# Fitting a minibinder to the mixed surface of YslB

How does a small protein cover exposed hydrophobic side chains while satisfying the charges right beside them? That is the problem at this site on YslB, an uncharacterized protein from Bacillus subtilis, where helices and strands present methionines and aromatic rings among acids and lysines.

The target sequence is: MKSKFEASIDNLKEIEMNAYAYELIREIVLPDMLGQDYSSMMYWAGKHLARKFPLESWEEFPAFFEEAGWGTLTNVSAKKQELEFELEGPIISNRLKHQKEPCFQLEAGFIAEQIQLMNDQIAESYEQVKKRADKVVLTVKWDMKDPV

Our starting minibinder, 73 residues long, is: NNETEIQRMRQADHRVFGISYVRVMIRYGRIFYPGESPEDIKQAVVKEALAYFKELGFAEEDFKYLKEEFKKL

Predicted structure:
């Protein structure tokens, strides 16, 4: 049974809100509070969030991203020790257009920790902003267990 | 193979996060406890942060690196 907190969050998925409200927190409040440490703290925050909302497989990432308002995530490469995703959508386009140094470390940390939990292997991820292509590339890599 | 690359990324992430976490916590510790000595606040933050990093599984060499960096904060 889900906790009362998790049940409360599920109910919010049926409530619509302007992207403006989300971006006020994401691109103004949090960067102002964290200053030079925004990027690194968001990576940690993404990992922490993943531990609260563990997913069963990476194929669930696109649906979670849509529900969280993070944009449209598409898997573009799946290798033995690496996954590559592209992140697109109106909120992504707006952020890339208006932010000098757009940051997607929250999403990167989330993906890294989800993969680490799924594979029980150290995983880390990174972002590559593609402003001209109007997208962000998120890459996660992990170790393989030693052969037996 | 990714093993060495991933270990380097993990070390970098732990070191960068460790510095950022402590710097942020010192900043807000001073705001919320303005009557406390700045050095006392720093020492309390560092003590709690090191215990937390141990829970997170930081490597011994990262602790050594971070302790030296915390002196600069």
């Amino acid at each position: 049974m889900k906790s009362k907190f998790e049940a409360s969050i599920d109910n919010l998925k049926e409530i619509e809100m302007n992207a403006y409200a989300y971006e006020l927190i994401r691109e103004i409040v949090l960067p102002d509070m964290l200053g030079q440490d925004y990027s690194s703290m968001m990576y940690w925050a993404g990992k922490h969030l993943a531990r609260k909302f563990p997913l069963e497989s990476w194929e669930e990432f696109p649906a979670f991203f849509e529900e969280a308002g993070w944009g449209t995530l598409t898997n573009v490469s799946a290798k033995k020790q690496e996954l590559e995703f592209e992140l697109e959508g109106p909120i992504i386009s707006n952020r890339l257009k208006h932010q000098k140094e757009p940051c997607f470390q929250l999403e990167a940390g989330f993906i890294a920790e989800q993969i680490q939990l799924m594979n029980d292997q150290i995983a880390e991820s990174y972002e590559q902003v593609k402003k001209r292509a109007d997208k962000v590339v998120l890459t996660v890599k992990w170790d393989m267990k030693d052969p037996v | 193979n990714n093993e060495t690359e991933i270990q380097r990324m993990r070390q970098a992430d732990h070191r960068v996060f460790g510095i950022s976490y402590v710097r942020v916590m010192i900043r807000y510790g001073r705001i919320f406890y303005p009557g406390e000595s700045p050095e006392d606040i720093k020492q309390a933050v560092v003590k709690e942060a090191l215990a937390y990093f141990k829970e997170l599984g930081f490597a011994e060499e990262d602790f050594k690196y971070l302790k030296e960096e915390f002196k600069k904060l």

Nothing here has been assayed: every structure and every effect on binding is a model's prediction. In each round we compare a variant with the parent, the best design so far.

## 1. p.Tyr21Val

Judged against the parent, p.Tyr21Val confers diminished predicted binding. Tyr21, on the binder's first helix, rests against target Met41. Valine keeps that contact, but neighbouring binder Ser20 loses its own, so the smaller side chain may cover the methionine less well. We keep the parent.

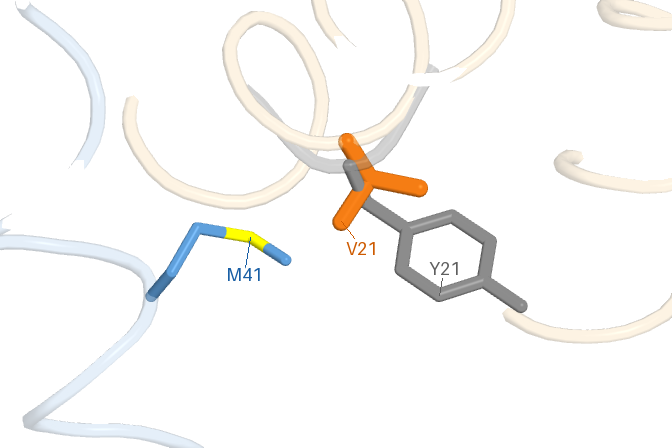
Here is p.Tyr21Val beside target Met41, with the old side chain gray, the new one orange and the target blue. Dashes in these pictures mark polar contacts in a single prediction; the text counts only contacts that most of the models share.

## 2. p.Glu3Asn

The binder bearing p.Glu3Asn is predicted to perform like the parent. In the binder's opening loop, Glu3 touches target Asp143 and lies near the like charge of Asp146. Asparagine instead meets target Met144 and hydrogen-bonds to its backbone, while binder Asn2 loses its packing against target Gln81. Gains and losses may cancel, and the parent stays.

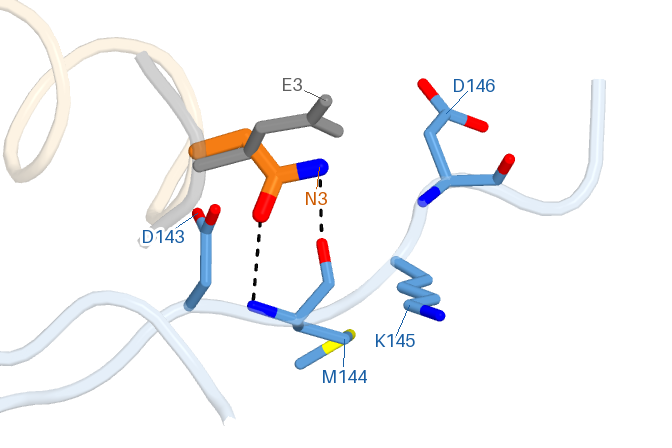
We see p.Glu3Asn with target Asp143, Met144, Lys145 and Asp146.

## 3. p.Ile6Lys

Our comment on p.Ile6Lys: it seems to hurt predicted binding badly. Ile6, early in the binder's first helix, sits against target Ile122, Lys141, Trp142 and Asp143. The lysine variant cannot be placed reliably, so its contacts are unknown. Burying a charge in this partly hydrophobic patch, beside another lysine, is plausibly costly. We set it aside.

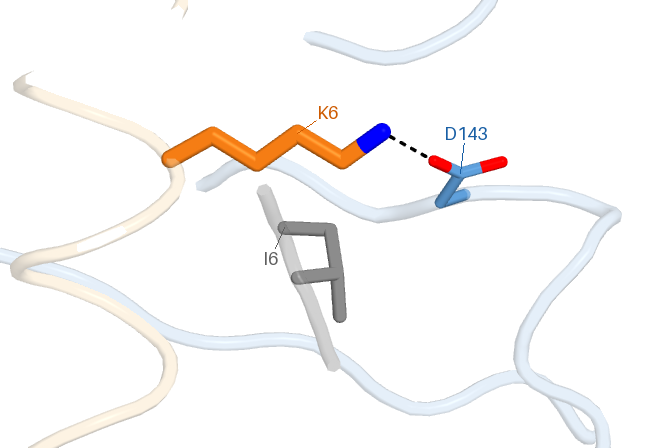
This is p.Ile6Lys near target Asp143, with the old binder overlaid on the new pose.

## 4. p.Ile6Val

We build the p.Ile6Val variant from the parent, and it is predicted to be the stronger binder. Valine keeps isoleucine's partners and adds target Ala123. The binder's loop also adjusts: Thr4 now touches and hydrogen-bonds to target Asp143, while Asn2 and Glu3 lose packing contacts. Being one carbon smaller may let valine settle better against the strands. This becomes the parent.

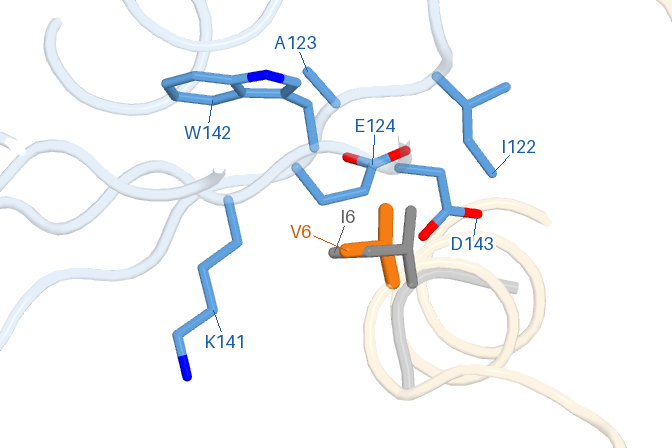
Around p.Ile6Val are target Ile122, Ala123, Glu124, Lys141, Trp142 and Asp143.

## 5. p.Val6Phe

Taken alone, the p.Val6Phe variant may well bind far less tightly than the parent, by this prediction. The ring retains valine's partners and reaches target Glu124, but binder Thr4 lets go of target Asp143. Binder Glu3 approaches that acid while pairing with target Lys145. The bulk probably disturbs the local fit, so touching more residues need not help. Valine stays.

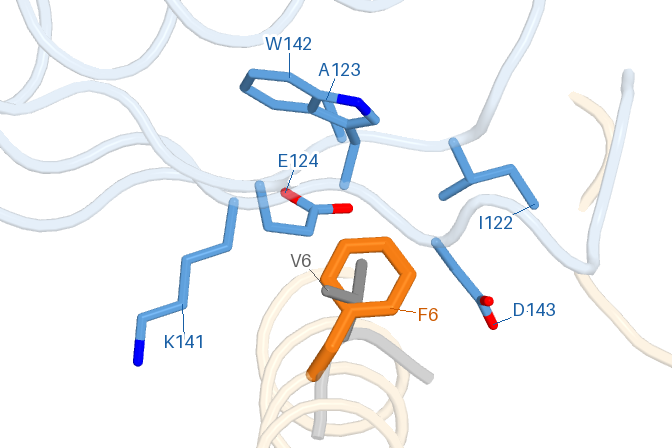
We see p.Val6Phe among target Ile122, Ala123, Glu124, Lys141, Trp142 and Asp143.

## 6. p.Arg23Tyr

A note on p.Arg23Tyr: it greatly weakens predicted affinity. Arg23, late in the binder's first helix, lies against target Gln36 and forms a salt bridge with Asp37. Tyrosine only grazes them, and binder Thr4 loses its hold on target Asp143. A large neutral ring seems poorly placed to serve this polar patch. We keep arginine.

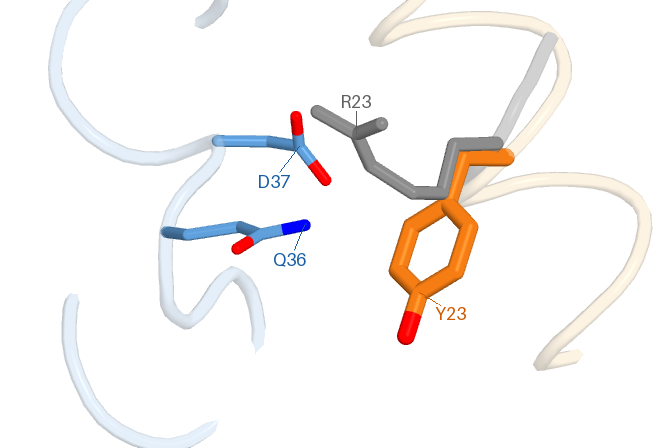
Here p.Arg23Tyr appears with target Gln36 and Asp37.

## 7. p.His14Asn

Judged against the parent, p.His14Asn confers poorer computed binding. His14, in the binder's first helix, leans on target Trp44, which asparagine hardly reaches. The salt bridge from binder Asp13 to target Lys47 also goes, as do binder Thr4's contacts with target Asp143. New loop contacts apparently do not make up for these losses, and histidine stays.

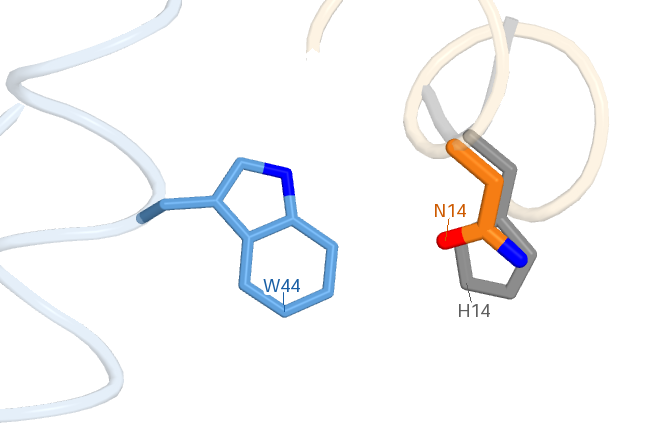
This view shows p.His14Asn beside target Trp44.

## 8. p.Asp13Asn

The binder bearing p.Asp13Asn is predicted to outperform the parent. Midway along the binder's first helix, Asp13 contacts target Tyr43 and Trp44 and pairs with Lys47, but it also sits near the target's negative Glu124. Asparagine keeps the Tyr43 contact, gives up Trp44 and the salt bridge, and hydrogen-bonds to Glu124. Turning a repulsion into a hydrogen bond appears to be worth that price. We carry it forward alongside Val6.

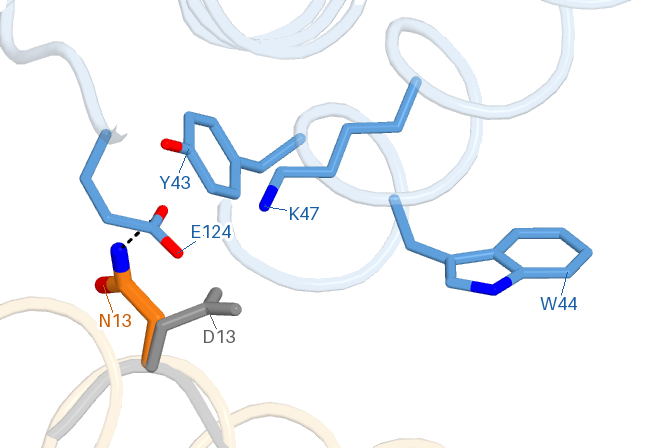
Around p.Asp13Asn are target Tyr43, Trp44, Lys47 and Glu124.

## 9. p.Glu61Asp

As for p.Glu61Asp, it seems not to matter for predicted binding. The position lies on the binder's third helix, where neither acid makes lasting contact with the target. The charge is conserved too, and we keep the parent.

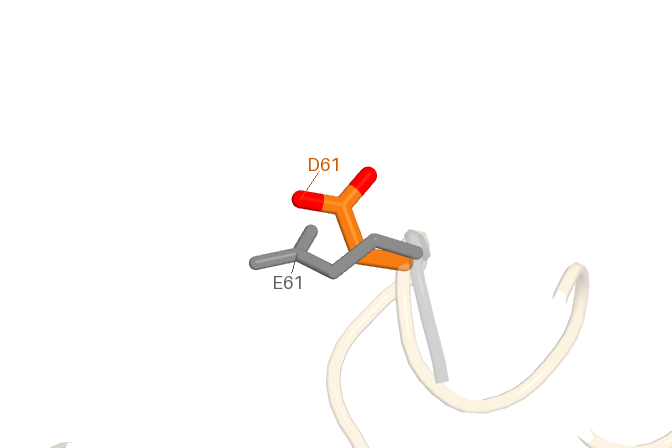
Here is p.Glu61Asp, with no target residue near enough to draw.

## 10. p.Phe17Trp

Built from the parent, the p.Phe17Trp variant is modelled as neither stronger nor weaker. Both rings extend from the binder's first helix onto target Met41 and Trp44, suggesting that phenylalanine already supplies the useful surface. A new hydrogen bond from binder Gln7 to target Asp146 brings no evident gain. Phenylalanine remains.

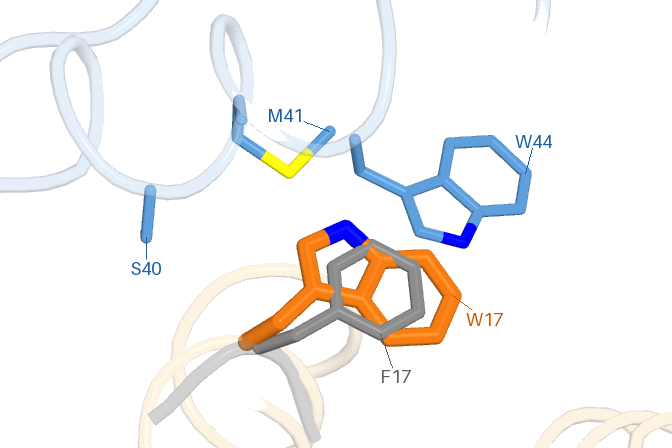
We see p.Phe17Trp with target Ser40, Met41 and Trp44.

## 11. p.Arg23Asn

On its own, p.Arg23Asn may well make predicted binding slightly less tight. The short amide loses arginine's hydrogen bond and packing with target Gln36, and only brushes Asp37. Tyrosine also lost the salt bridge and cost much more, albeit in an earlier parent, so its shape may have carried a separate penalty. The parent stands.

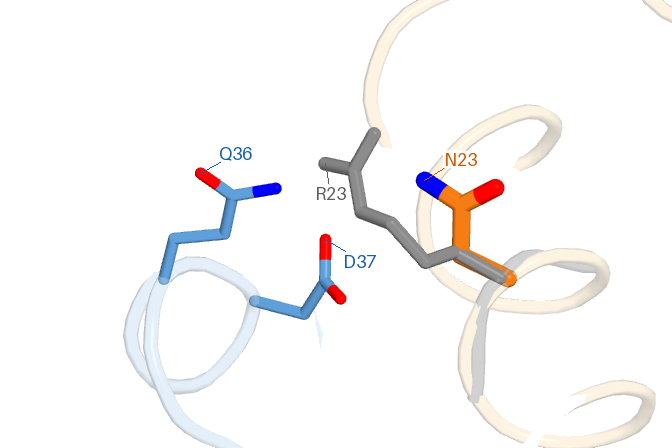
This is p.Arg23Asn beside target Gln36 and Asp37.

## 12. p.Phe17Gln

For p.Phe17Gln, we note weaker predicted affinity. Glutamine still meets target Trp44 but loses Met41. Binder Tyr21 now reaches that tryptophan and hydrogen bonds appear elsewhere, without restoring the balance. Since phenylalanine and tryptophan both serve here, a broad hydrophobic face spanning both target residues seems to matter. We keep the ring.

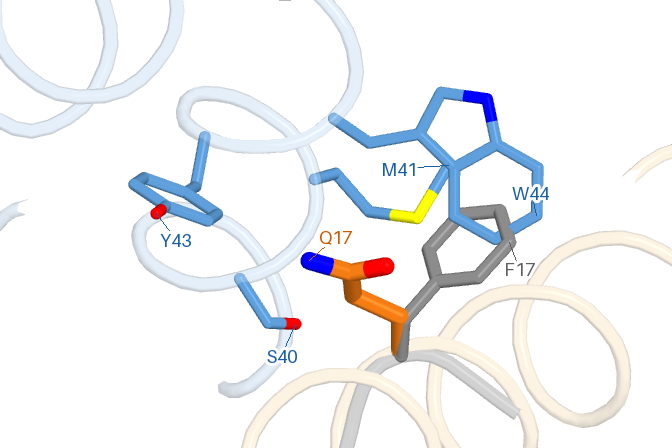
Around p.Phe17Gln are target Ser40, Met41, Tyr43 and Trp44.

## 13. p.Arg23His

Judged against the parent, p.Arg23His confers essentially no change in predicted binding. Histidine lies against target Gln36 and Asp37, replacing the salt bridge with a hydrogen bond to Asp37. Tyrosine and asparagine scarcely engaged this pair, so good polar contact may count for more than formal charge. With no gain, arginine stays.

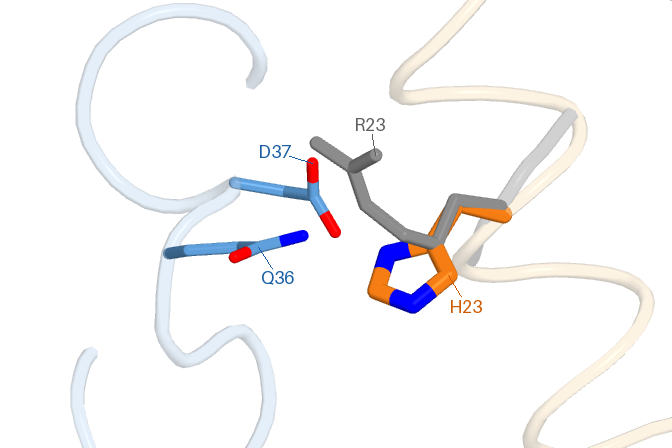
Here p.Arg23His is drawn with target Gln36 and Asp37.

## 14. p.Phe63Leu

The binder bearing p.Phe63Leu is expected to perform like the parent. Neither side chain, on the binder's third helix, engages the target consistently, which probably explains the indifference. Binder Gln7 picks up contacts with target Asp146 to no apparent benefit, and the parent is unchanged.

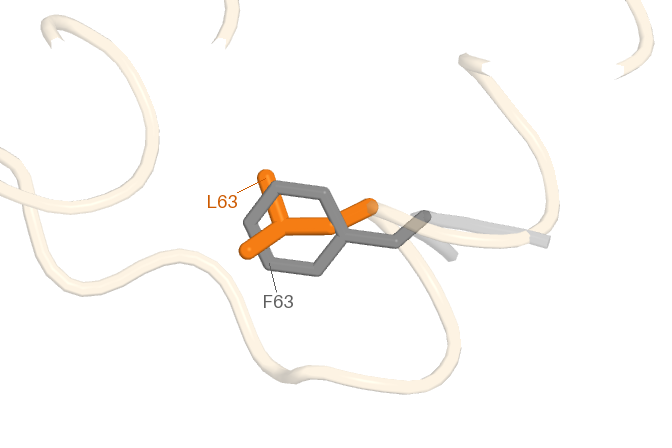
We see p.Phe63Leu, with no target residue within drawing range.

## 15. p.Met25Ser/p.Arg27Lys

Our comment on p.Met25Ser/p.Arg27Lys: the pair seems to make no difference to modelled binding. Both sit late in the binder's first helix, where position 25 has no persistent target contact before or after. Binder Arg27 hydrogen-bonds to the backbone of target Met33 and Leu34 and pairs with Asp37, whereas lysine keeps only the Met33 bond. The extra links look dispensable in this combination, but neither substitution is adopted in this round.

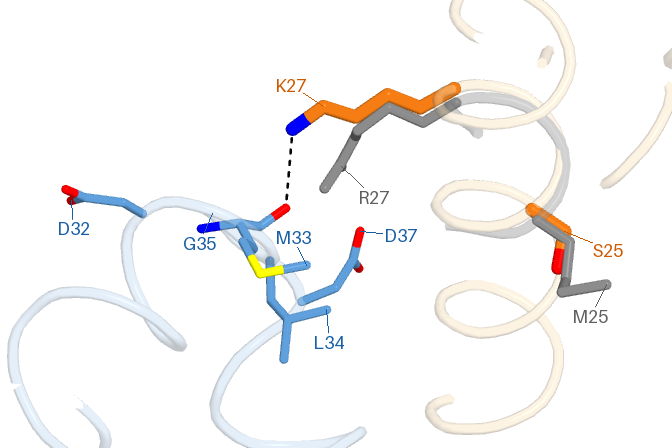
This view shows p.Met25Ser/p.Arg27Lys with target Asp32, Met33, Leu34, Gly35 and Asp37.

## 16. p.Val6Ile/p.Gln7Glu

We build p.Val6Ile/p.Gln7Glu from the parent, and it is predicted to be the weaker binder. Isoleucine loses valine's contacts with target Ala123 and Asp143. Next along the binder helix, Gln7 only skims the target, while glutamate puts a negative charge near target Asp143 and Asp146. Poorer fit would agree with round 4, and repulsion is plausible too, but we cannot apportion the loss. We keep the parent.

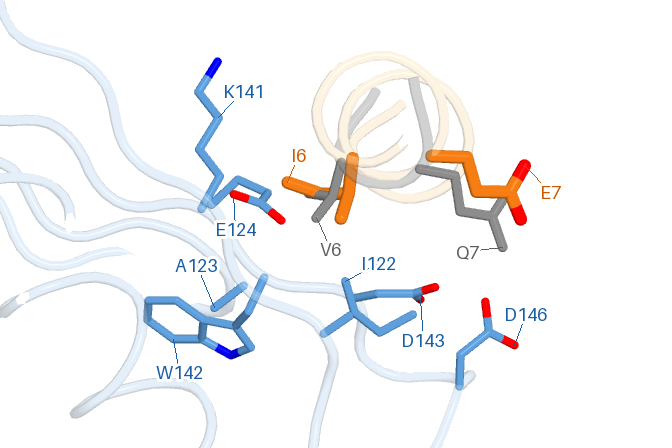
Here is p.Val6Ile/p.Gln7Glu with target residues including Ile122, Ala123, Asp143 and Asp146.

## 17. p.Val16Ser/p.Arg27Lys

Taken as a whole, the p.Val16Ser/p.Arg27Lys variant may well bind slightly more tightly than the parent, the prediction suggests. On the binder's first helix, Val16 hardly meets target Ser40, whereas serine hydrogen-bonds to it, taking over from binder Ser20. Binder Lys27 gives up arginine's bonds and just grazes target Met33. A hydroxyl plausibly suits its polar neighbour, but neither substitution is tested alone, so the credit belongs to the pair. Both go forward.

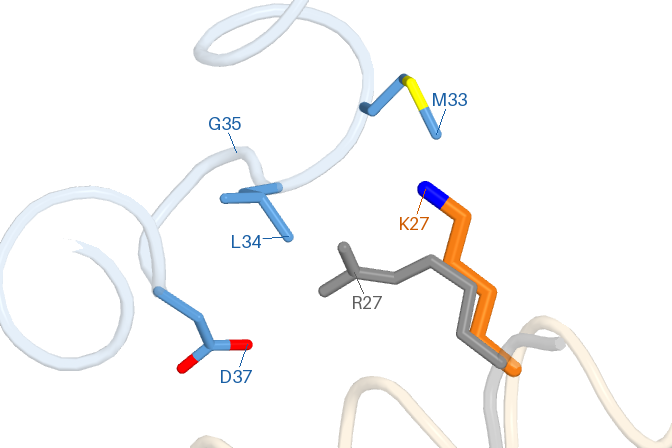
We see p.Arg27Lys with target Met33, Leu34, Gly35 and Asp37.

## 18. p.Val24Gly/p.Tyr52Ser

A note on p.Val24Gly/p.Tyr52Ser: it sharply weakens computed affinity. Binder Val24, on the first helix, covers target Leu34 and Asp37. Binder Tyr52 reaches from the second helix to touch and hydrogen-bond to target Trp44. Neither replacement maintains contact, and binder Ser16 loses its bond to target Ser40. Glycine may also loosen the helix, though we cannot separate the two substitutions' effects. Both are dropped.

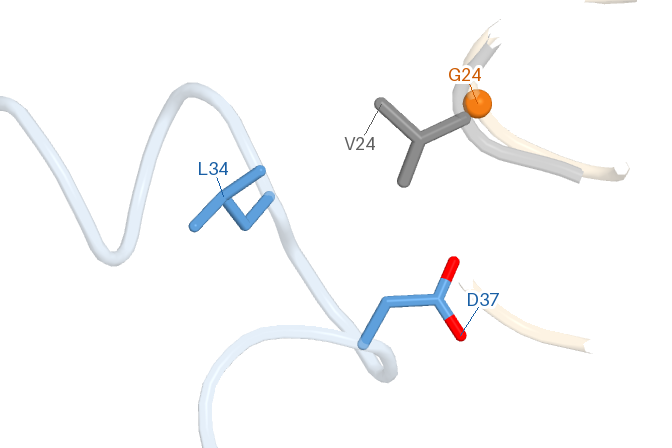
This is p.Val24Gly beside target Leu34 and Asp37.

## 19. p.Tyr21Ile

Judged against the parent, p.Tyr21Ile confers reduced predicted binding. Isoleucine still touches target Met41, so the contacts do not explain the loss. Valine fared similarly, suggesting that this helical position prefers tyrosine's ring to a beta-branched side chain. Tyrosine stays.

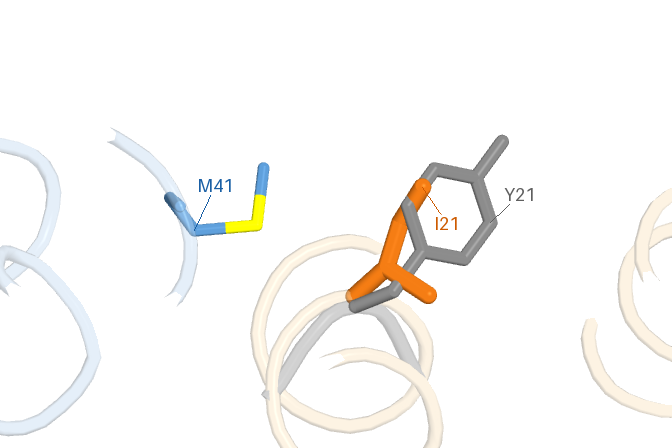
Here p.Tyr21Ile appears with target Met41.

## What YslB asks of a binder

The best design overall comes from round 17 and carries p.Ile6Val/p.Asp13Asn/p.Val16Ser/p.Arg27Lys. It is predicted to bind far better than the start, with a confidently modelled interface.

Its sequence is: NNETEVQRMRQANHRSFGISYVRVMIKYGRIFYPGESPEDIKQAVVKEALAYFKELGFAEEDFKYLKEEFKKL

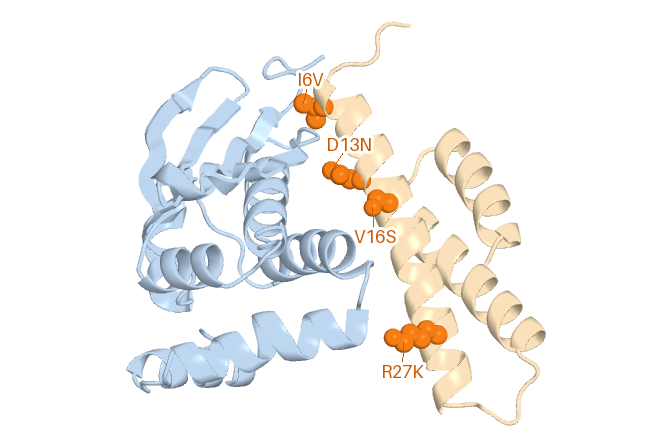
The final complex shows the target in pale blue and the binder in pale orange, with side chains that differ from the start as orange spheres.

The predictions favor a first helix that spans the target's strands and helices. At the strands, they prefer a compact hydrophobic valine at binder position 6. Nearby, binder Glu5 and Arg10 form salt bridges with target Lys141 and Glu124, and binder Met9 lies along a strand, although these three were never varied. At binder position 13, a neutral hydrogen-bond donor suits target Glu124 better than an acid does.

Over target Met41 and Trp44, the predictions favor rings on the binder: histidine at 14, phenylalanine or tryptophan at 17, and tyrosine at 21. Binder position 23 does best with arginine or histidine engaging target Gln36 and Asp37. Binder Val24 and Tyr52 look worth keeping, and Ser16 with Lys27 offers a slight gain, though both conclusions rest on paired substitutions.

They disfavor lysine or a bulky ring at binder position 6, tyrosine at 23, beta-branched residues at 21, and polar amides in place of the rings at 14 and 17. They also suggest caution with acids on the first helix that face the target's own.